# Fitting a nanobody to a phage tail assembly chaperone

A helical surface that mixes nonpolar and polar side chains sets a binder two tasks: to cover the hydrocarbon closely, and to give new partners to the polar groups it takes out of water. The target here, a phage tail assembly chaperone protein (TAC) from Eubacteriales, presented such a surface to a nanobody. Every structure and binding effect described below was predicted by computation rather than measured.

Target sequence: MNKTFQWNGEKFYFSALEAETTRKFIPEATKTAKALEDYEKDVVGVGNLLSADDIIAECKIIDAFLDTILGEGAVEKMFKGYDLGERVAATQKLTHLNNAQVKEYGETASKGLFA

Starting nanobody: EVQLVESGGGVVQPGRSLRLSCAASGFRFSLYYMHWVRQAPGKGLEWIGNIDATGITEYNPSLKSLVTISRDDSTNTLYLQMNSLRAEDTAIYYCARGNIFIGGPYIGRLDYWGKGTLVTVSS

Here is the predicted structure of the unmutated complex.
């Protein structure tokens, strides 16, 4: 089972099946998605383009999620500037790793004849 | 206001192909996982698949060979291509918004749904 998340040559431990990860991942993702939605509704205005300051603000919202999941200081190692698309891509790569670990465990449990 | 509007449903003959569309508005479409889900008459919801912001797809293994999901972020449109349609593919097909961060087949985590488009596969 691959327990290493990588971005821009930086490596971080990540295990979807640890209790602390499970406790954090879904609630923090939900909280972050709501924070982005609220920022766009309350500050940007629905239908408006993001300014440069809005891009920075949304990056910081995502950065708080990534530091919570991967460890304080992770974002500083992962990114050099404020690129919202990059934050989204990195977060989705982390989600793919989570899903792959859960799937591999499910396959191993079935094969191991746990009954 | 988040809106998802499916189109392209109708009556088709078995063996034919069909492409469904979902027009999205009221949110930053390009950032979200987007999903297709269907419900055959008298059955529960069946997850078809999703696509993330980077174009990477996940599919229900039982449908993987029959469907293709794509997105066009310039028009805020999600697509479902279905091939070699069978009578058992008769269903209401829904477009649903996922999370920016969470993929997978977790139907209960989809927060906005379209009204659906009916596909009937019939001779």
């Amino acid at each position: 089972m691959n327990k290493t998340f990588q971005w821009n040559g930086e490596k971080f431990y990540f295990s979807a099946l640890e209790a602390e990860t499970t406790r954090k991942f879904i609630p923090e993702a939900t909280k972050t998605a709501k924070a982005l939605e609220d920022y766009e509704k309350d500050v940007v205005g629905v239908g408006n383009l993001l300014s440069a300051d809005d891009i920075i603000a949304e990056c910081k919202i995502i950065d708080a999620f990534l530091d919570t999941i991967l460890g304080e200081g992770a974002v500083e190692k992962m990114f050099k500037g404020y690129d919202l698309g990059e934050r989204v891509a990195a977060t989705q790569k982390l989600t793919h790793l989570n899903n792959a670990q859960v799937k591999e465990y499910g396959e191993t449990a079935s094969k191991g004849l746990f009954a | 206001e988040v809106q998802l509007v499916e189109s392209g449903g109708g009556v088709v003959q078995p063996g034919r192909s069909l492409r469904l569309s979902c027009a999205a508005s009221g949110f930053r479409f390009s950032l979200y996982y987007m999903h297709w889900v269907r419900q055959a008459p008298g059955k529960g919801l069946e997850w078809i698949g999703n696509i993330d912001a980077t174009g990477i797809t996940e599919y229900n293994p039982s449908l993987k060979s029959l469907v293709t999901i794509s997105r066009d972020d310039s028009t805020n449109t999600l697509y479902l291509q279905m091939n070699s349609l069978r009578a058992e593919d008769t269903a209401i097909y829904y477009c649903a918004r996922g999370n920016i961060f969470i993929g997978g087949p977790y139907i209960g985590r989809l927060d906005y749904w379209g009204k659906g488009t009916l596909v009937t596969v019939s001779s």

Residues are numbered sequentially along each chain, without an antibody numbering scheme, and all mutations were made in the binder.

In the starting model, binder Ile100, Phe101 and Ile102, in the third binding loop (CDR3), lay against a largely nonpolar patch, while Arg97 paired with target Glu37. CDR1 and CDR2 gathered around target Gln92 and His96, and binder Arg28 reached target Leu50.

## Trial 1: phenylalanine 101 to tyrosine

Binder Phe101 nestled among target Ala29, Thr32, Ala33, Ile62, Phe65 and Thr91, with a backbone hydrogen bond to Thr95. With tyrosine in its place, affinity was predicted to fall below that of the starting design. The mutant could not be placed reliably on the target, perhaps because the added hydroxyl was costly to bury.

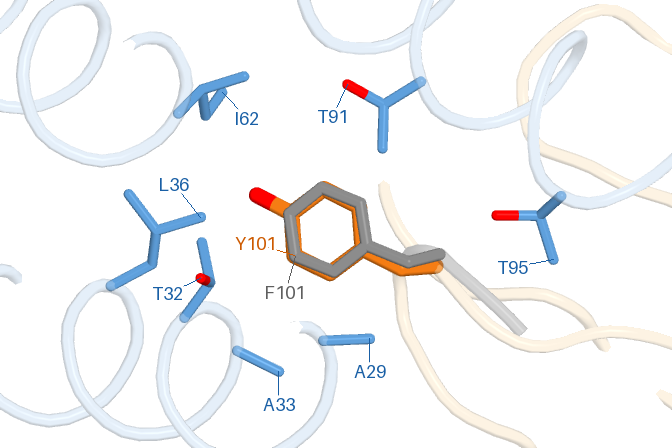
Phenylalanine 101 (gray) to tyrosine (orange), with target residues including Ala33, Ile62 and Thr91 in blue. These views use one predicted model apiece and draw its polar contacts as dashes; only those that persist from model to model count as bonds in the text.

## Trial 2: phenylalanine 101 to glutamine

Glutamine replaced the same ring, in the same nonpolar hollow, with a flexible amide. Predicted affinity stood below that of the starting design, and no dependable binding geometry emerged. Both substitutions added polarity, which suggested that the hollow preferred plain hydrocarbon.

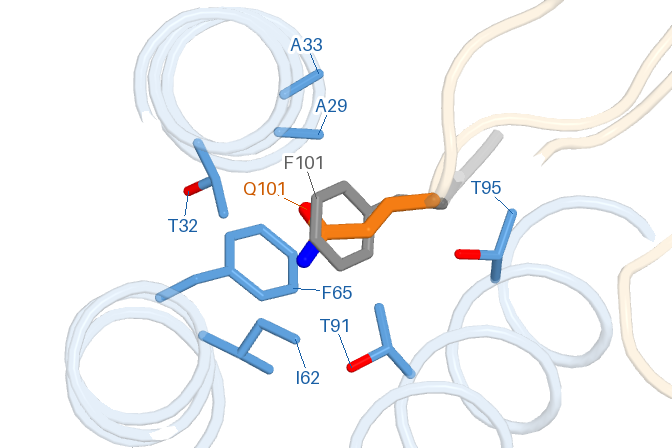
Phenylalanine 101 to glutamine, among target Ala29, Ile62 and Phe65.

## Trial 3: alanine 53 to threonine

Binder Ala53, in CDR2, made a backbone hydrogen bond to target Gln92. Threonine here tended to worsen modelled binding. The arrangement of the complex became uncertain, possibly because a side chain branching so near the backbone crowded this close approach.

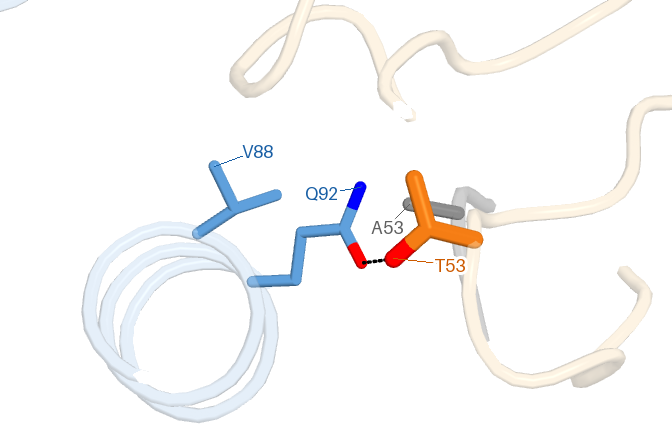
Alanine 53 to threonine, beside target Val88 and Gln92.

## Trial 4: threonine 54 to aspartate

Binder Thr54 rested against target Ala89. On its change to aspartate, affinity was expected to decrease. The model offered no trustworthy contacts, but a carboxylate would probably gain little from an alanine methyl group in return for shedding water.

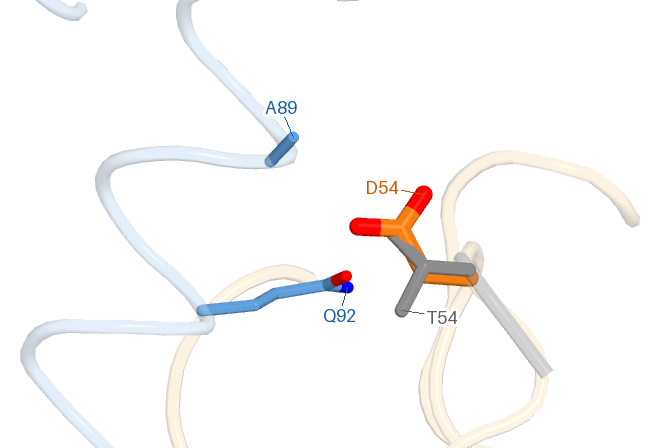
Threonine 54 to aspartate, near target Ala89 and Gln92.

## Trial 5: glycine 103 to arginine

Binder Gly103, in CDR3, only grazed target Thr95 and Asn99. Computed affinity with arginine stood below that of the starting design, and the nanobody found no convincing placement. The loop may have needed glycine's small size or backbone freedom.

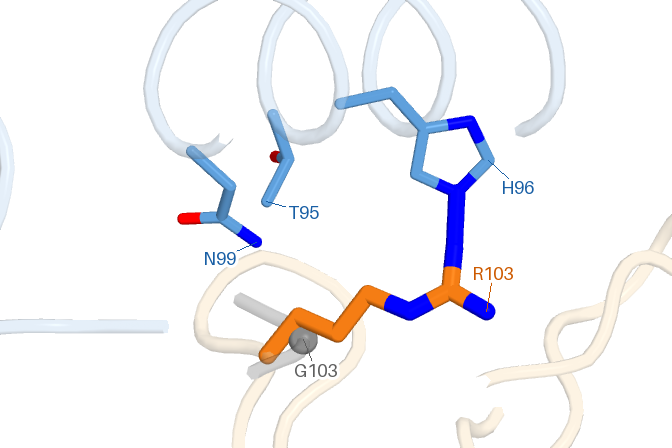
Glycine 103 to arginine, with target Thr95, His96 and Asn99.

## Trial 6: isoleucine 56 to histidine

Binder Ile56, in CDR2, leaned on target His96. Histidine tended to leave predicted binding about where it was, so the starting design remained the best so far. The new ring kept the contact and added a hydrogen bond to target His96, which may merely have replaced bonds to water.

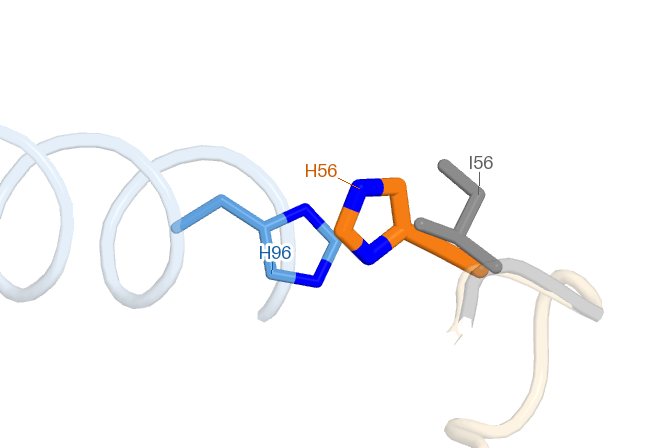
Isoleucine 56 to histidine, beside target His96.

## Trial 7: threonine 54 to glutamine

Binder Thr54, next to target Ala89, was now exchanged for a longer, neutral side chain. With glutamine, affinity was predicted to increase greatly, and the mutation was carried forward.

Gln54 still lay against target Ala89, and the new contacts arose elsewhere. Binder Arg28 met target Glu40, binder Leu31 formed a backbone hydrogen bond to target Gln92, and binder Tyr33 touched target Thr95. Glutamine, with more reach than threonine and without aspartate's charge, may have let CDR1 and CDR2 settle together more favorably.

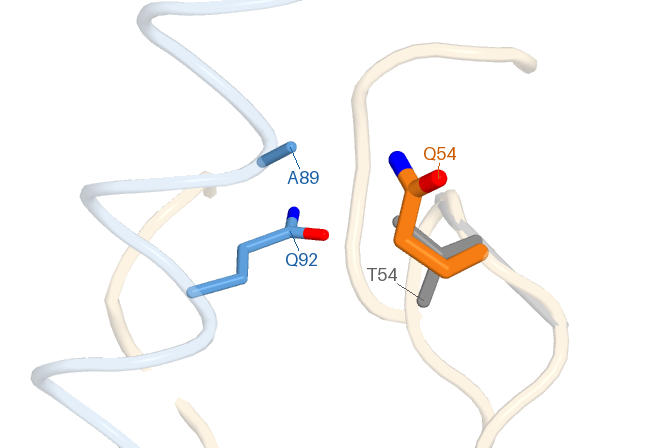
Threonine 54 to glutamine, near target Ala89 and Gln92.

## Trial 8: leucine 31 to isoleucine

Besides its backbone bond to target Gln92, binder Leu31 touched target Val88. Modelled affinity with isoleucine stood roughly level with that of the best design so far, and leucine was retained. Isoleucine preserved those contacts, so either isomer apparently fitted. Binder Arg28 meanwhile traded a hydrogen bond to the backbone of target Asn48 for a salt bridge with target Glu58.

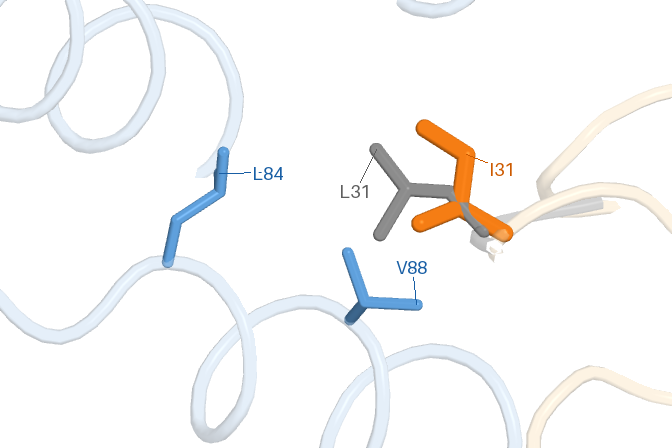
Leucine 31 to isoleucine, with target Leu84 and Val88.

## Trial 9: glycine 104 to tyrosine

Binder Gly104, in CDR3, made only glancing contact with target Asn99. Tyrosine here tended to improve predicted binding, and it joined Gln54 in the best design so far.

Tyr104 also just brushed target Asn99, so direct contact did not explain the gain. Binder Arg109 left target Ile26, and binder Asp111 no longer lay close to target Glu37. An adjustment of the loop may have eased repulsion between these carboxylates.

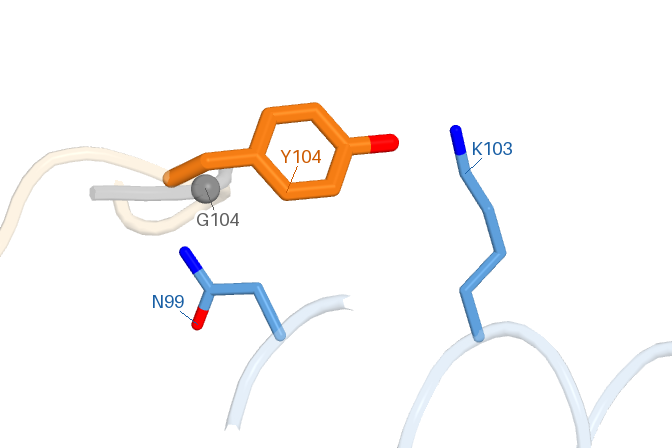
Glycine 104 to tyrosine, near target Asn99 and Lys103.

## Trial 10: glutamate 58 to asparagine

The binder's Glu58, in CDR2, lay against target His96. With asparagine there, affinity was predicted to drop sharply. No reliable complex was obtained, leaving it unclear whether glutamate's length or its charge had mattered more.

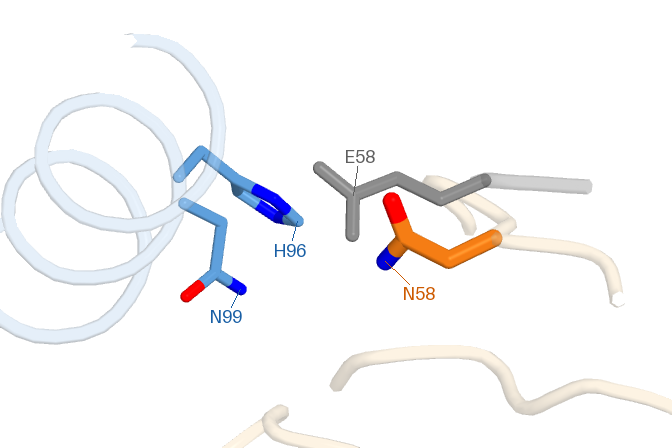
Binder glutamate 58 to asparagine, with target His96 and Asn99.

## Trial 11: tyrosine 106 to isoleucine

Binder Tyr106, in CDR3, packed against target Ile26. Computed affinity after mutation to isoleucine stood far below that of the best design so far. Ile106 made no lasting contact, binder Tyr33 lost its packing against target His96, and binder Asp111 again approached target Glu37. The broad ring may have helped to brace the loop.

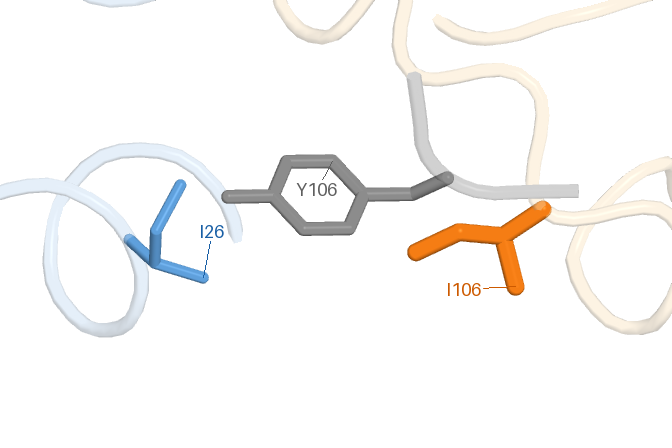
Tyrosine 106 to isoleucine, with target Ile26.

## Trial 12: phenylalanine 101 to tyrosine

In the design carrying Gln54 and Tyr104, binder Phe101 touched target Thr32, Ala33, Leu36, Ile62 and Thr91 and kept its backbone bond to Thr95. Tyrosine in this setting tended to worsen modelled binding severely.

The nanobody shifted. Tyr101 lay against target Leu36, Ile62 and Val88, hydrogen-bonded to target Glu58, and moved its backbone bond to target Gln92. The binder's own Glu58 gained a hydrogen bond to target Asn99, but binder Arg28 and Tyr33 lost their packing against target Glu40 and His96, respectively, and binder Asp111 neared target Glu37. Satisfying the hydroxyl apparently came at the expense of the wider fit.

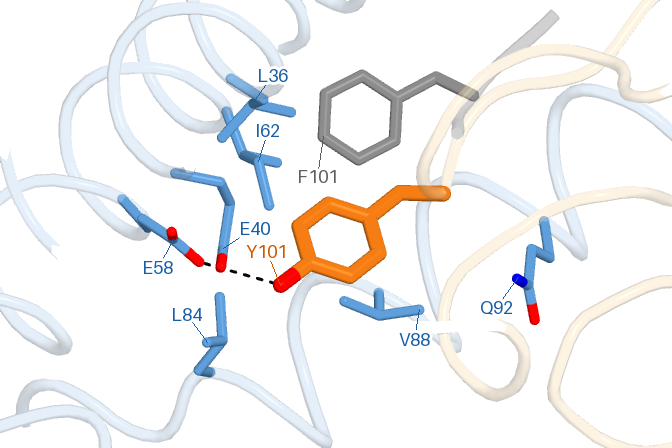
Phenylalanine 101 to tyrosine, with the old binder laid onto the new pose, among target Leu36, Glu58, Ile62, Val88 and Gln92.

## Trial 13: tyrosine 33 to tryptophan

Binder Tyr33, in CDR1, lay across target Gln92 and His96, hydrogen-bonding to the latter and to the backbone of the former. With tryptophan, affinity was expected to decrease.

Trp33 covered target Gln92, Thr95 and His96 without those bonds. Binder Glu58 bonded to target Asn99, but binder Arg28 released target Asn48 and binder Asp111 approached target Glu37. The larger ring may have nudged the loops out of position.

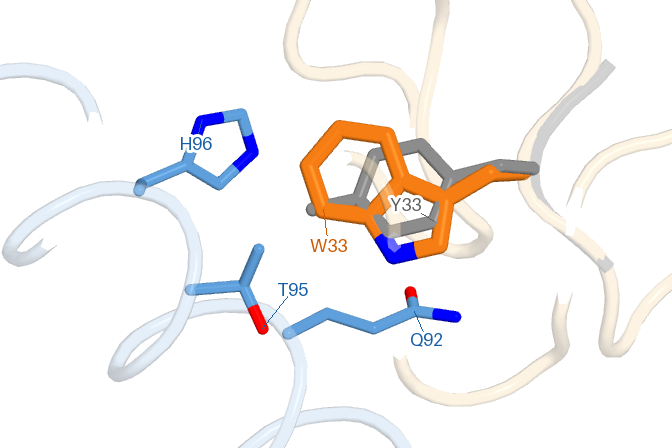
Tyrosine 33 to tryptophan, beside target Gln92, Thr95 and His96.

## Trial 14: arginine 97 to serine

Binder Arg97 formed a salt bridge with target Glu37. Predicted affinity with serine stood below that of the best design so far.

Ser97 had no stable partner on the target, and the nanobody moved. Binder Arg28 left target Glu40 and Asn48 for target Glu58, and binder Phe101 lost target Leu36. New contacts, from binder Glu58 to target Asn99 and from binder Asn99 to target Ala33, did not compensate. The charge pair had probably helped to fix the orientation.

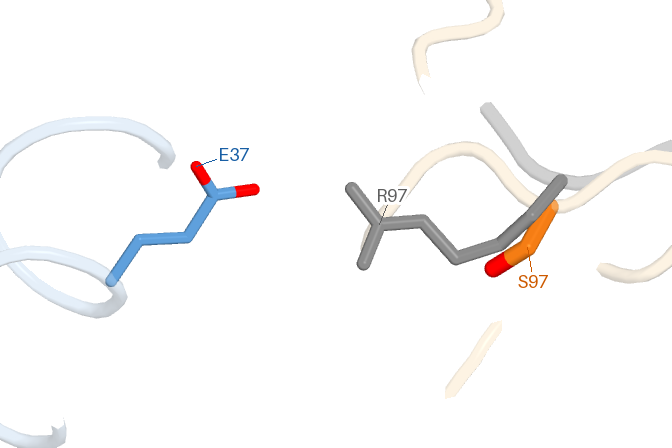
Arginine 97 to serine, with target Glu37.

## Trial 15: tyrosine 104 to alanine

Binder Tyr104 skimmed target Asn99. Trimming it to alanine tended to weaken computed binding. Ala104 made no persistent contact, and binder Asp111 returned to the vicinity of target Glu37. Since glycine and alanine both trailed tyrosine, the benefit seemed to depend on the large side chain more than on simply removing a flexible glycine.

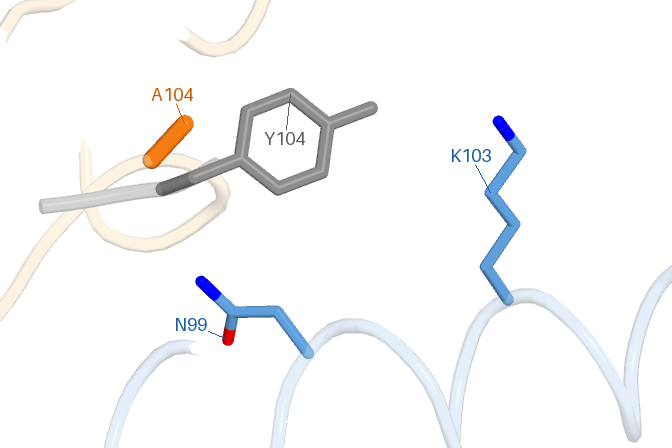
Tyrosine 104 to alanine, with target Asn99 and Lys103.

## Trial 16: alanine 53 to serine

Binder Ala53 still held target Gln92 through a backbone hydrogen bond. With serine, affinity was predicted to increase, and the mutation was kept. Ser53 preserved that bond and added a side-chain hydrogen bond to the same glutamine. Threonine had also offered a hydroxyl, so its extra methyl group was the likely obstacle in trial 3.

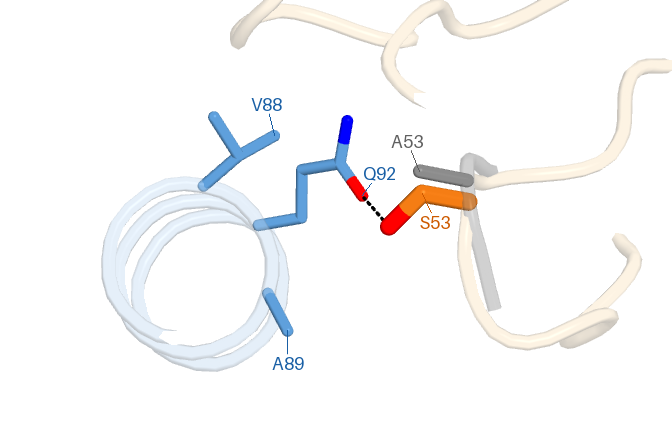
Alanine 53 to serine, beside target Val88, Ala89 and Gln92.

## Trial 17: tyrosine 33 to phenylalanine

In the Ser53 design, binder Tyr33 rested on target Gln92 and His96 without the hydrogen bonds seen earlier. Modelled affinity with phenylalanine stood about level with that of the best design so far, and tyrosine stayed.

Phe33 kept the same packing, while binder Glu58 gained a hydrogen bond to target Asn99 and binder Leu31 lost touch with target Leu84. Taken with the tryptophan result, this suggested that ring size mattered more than the hydroxyl.

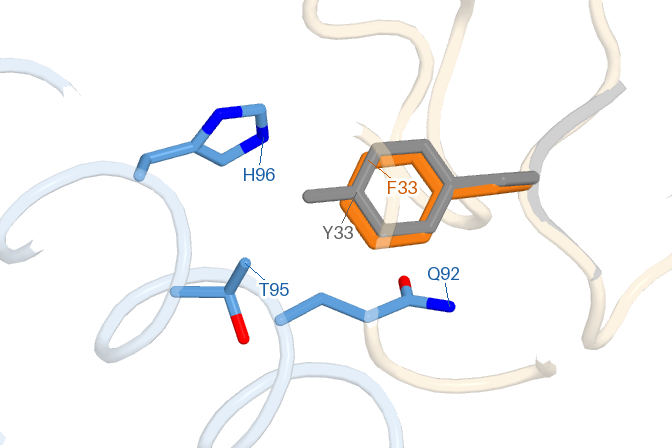
Tyrosine 33 to phenylalanine, beside target Gln92, Thr95 and His96.

## The resulting design

The best design overall combined threonine 54 to glutamine, glycine 104 to tyrosine and alanine 53 to serine. Its interface was modelled with confidence, and its predicted binding was far better than at the start.

Final nanobody: EVQLVESGGGVVQPGRSLRLSCAASGFRFSLYYMHWVRQAPGKGLEWIGNIDSQGITEYNPSLKSLVTISRDDSTNTLYLQMNSLRAEDTAIYYCARGNIFIGYPYIGRLDYWGKGTLVTVSS

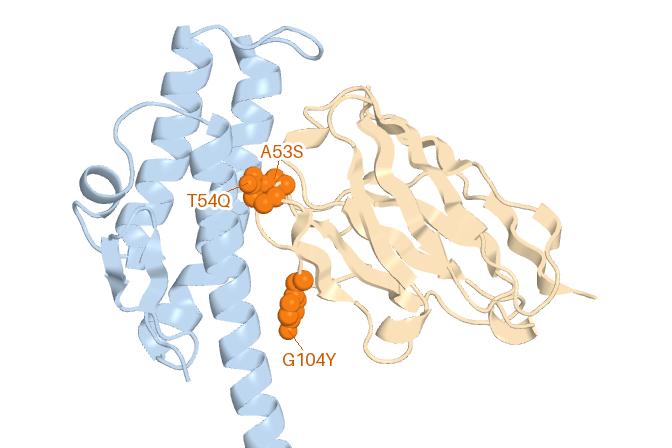
The final complex, with the target in pale blue, the binder in pale orange and the side chains that differ from the start as orange spheres.

## What this target wants from a binder

The predictions favored a nonpolar CDR3 tip, with Phe101 flanked by the unchanged Ile100 and Ile102. It was supported by binder Tyr106 against target Ile26 and by the positive charge of binder Arg97 opposite target Glu37. Tyrosine was preferred at binder position 104, probably for an indirect effect.

Around target Ala89, Gln92 and His96, they favored a binder with a single aromatic ring at 33, a small hydroxyl side chain at 53, a long neutral amide at 54 and glutamate at 58. Position 31 accepted leucine or isoleucine, and position 56 isoleucine or histidine.

They disfavored added polarity at binder position 101, extra bulk at 33 or 103, branching at 53 and negative charge at 54. Binder Asp111 drew near target Glu37 in several designs predicted to bind less well, so keeping those charges apart also appeared useful, although no trial tested this directly.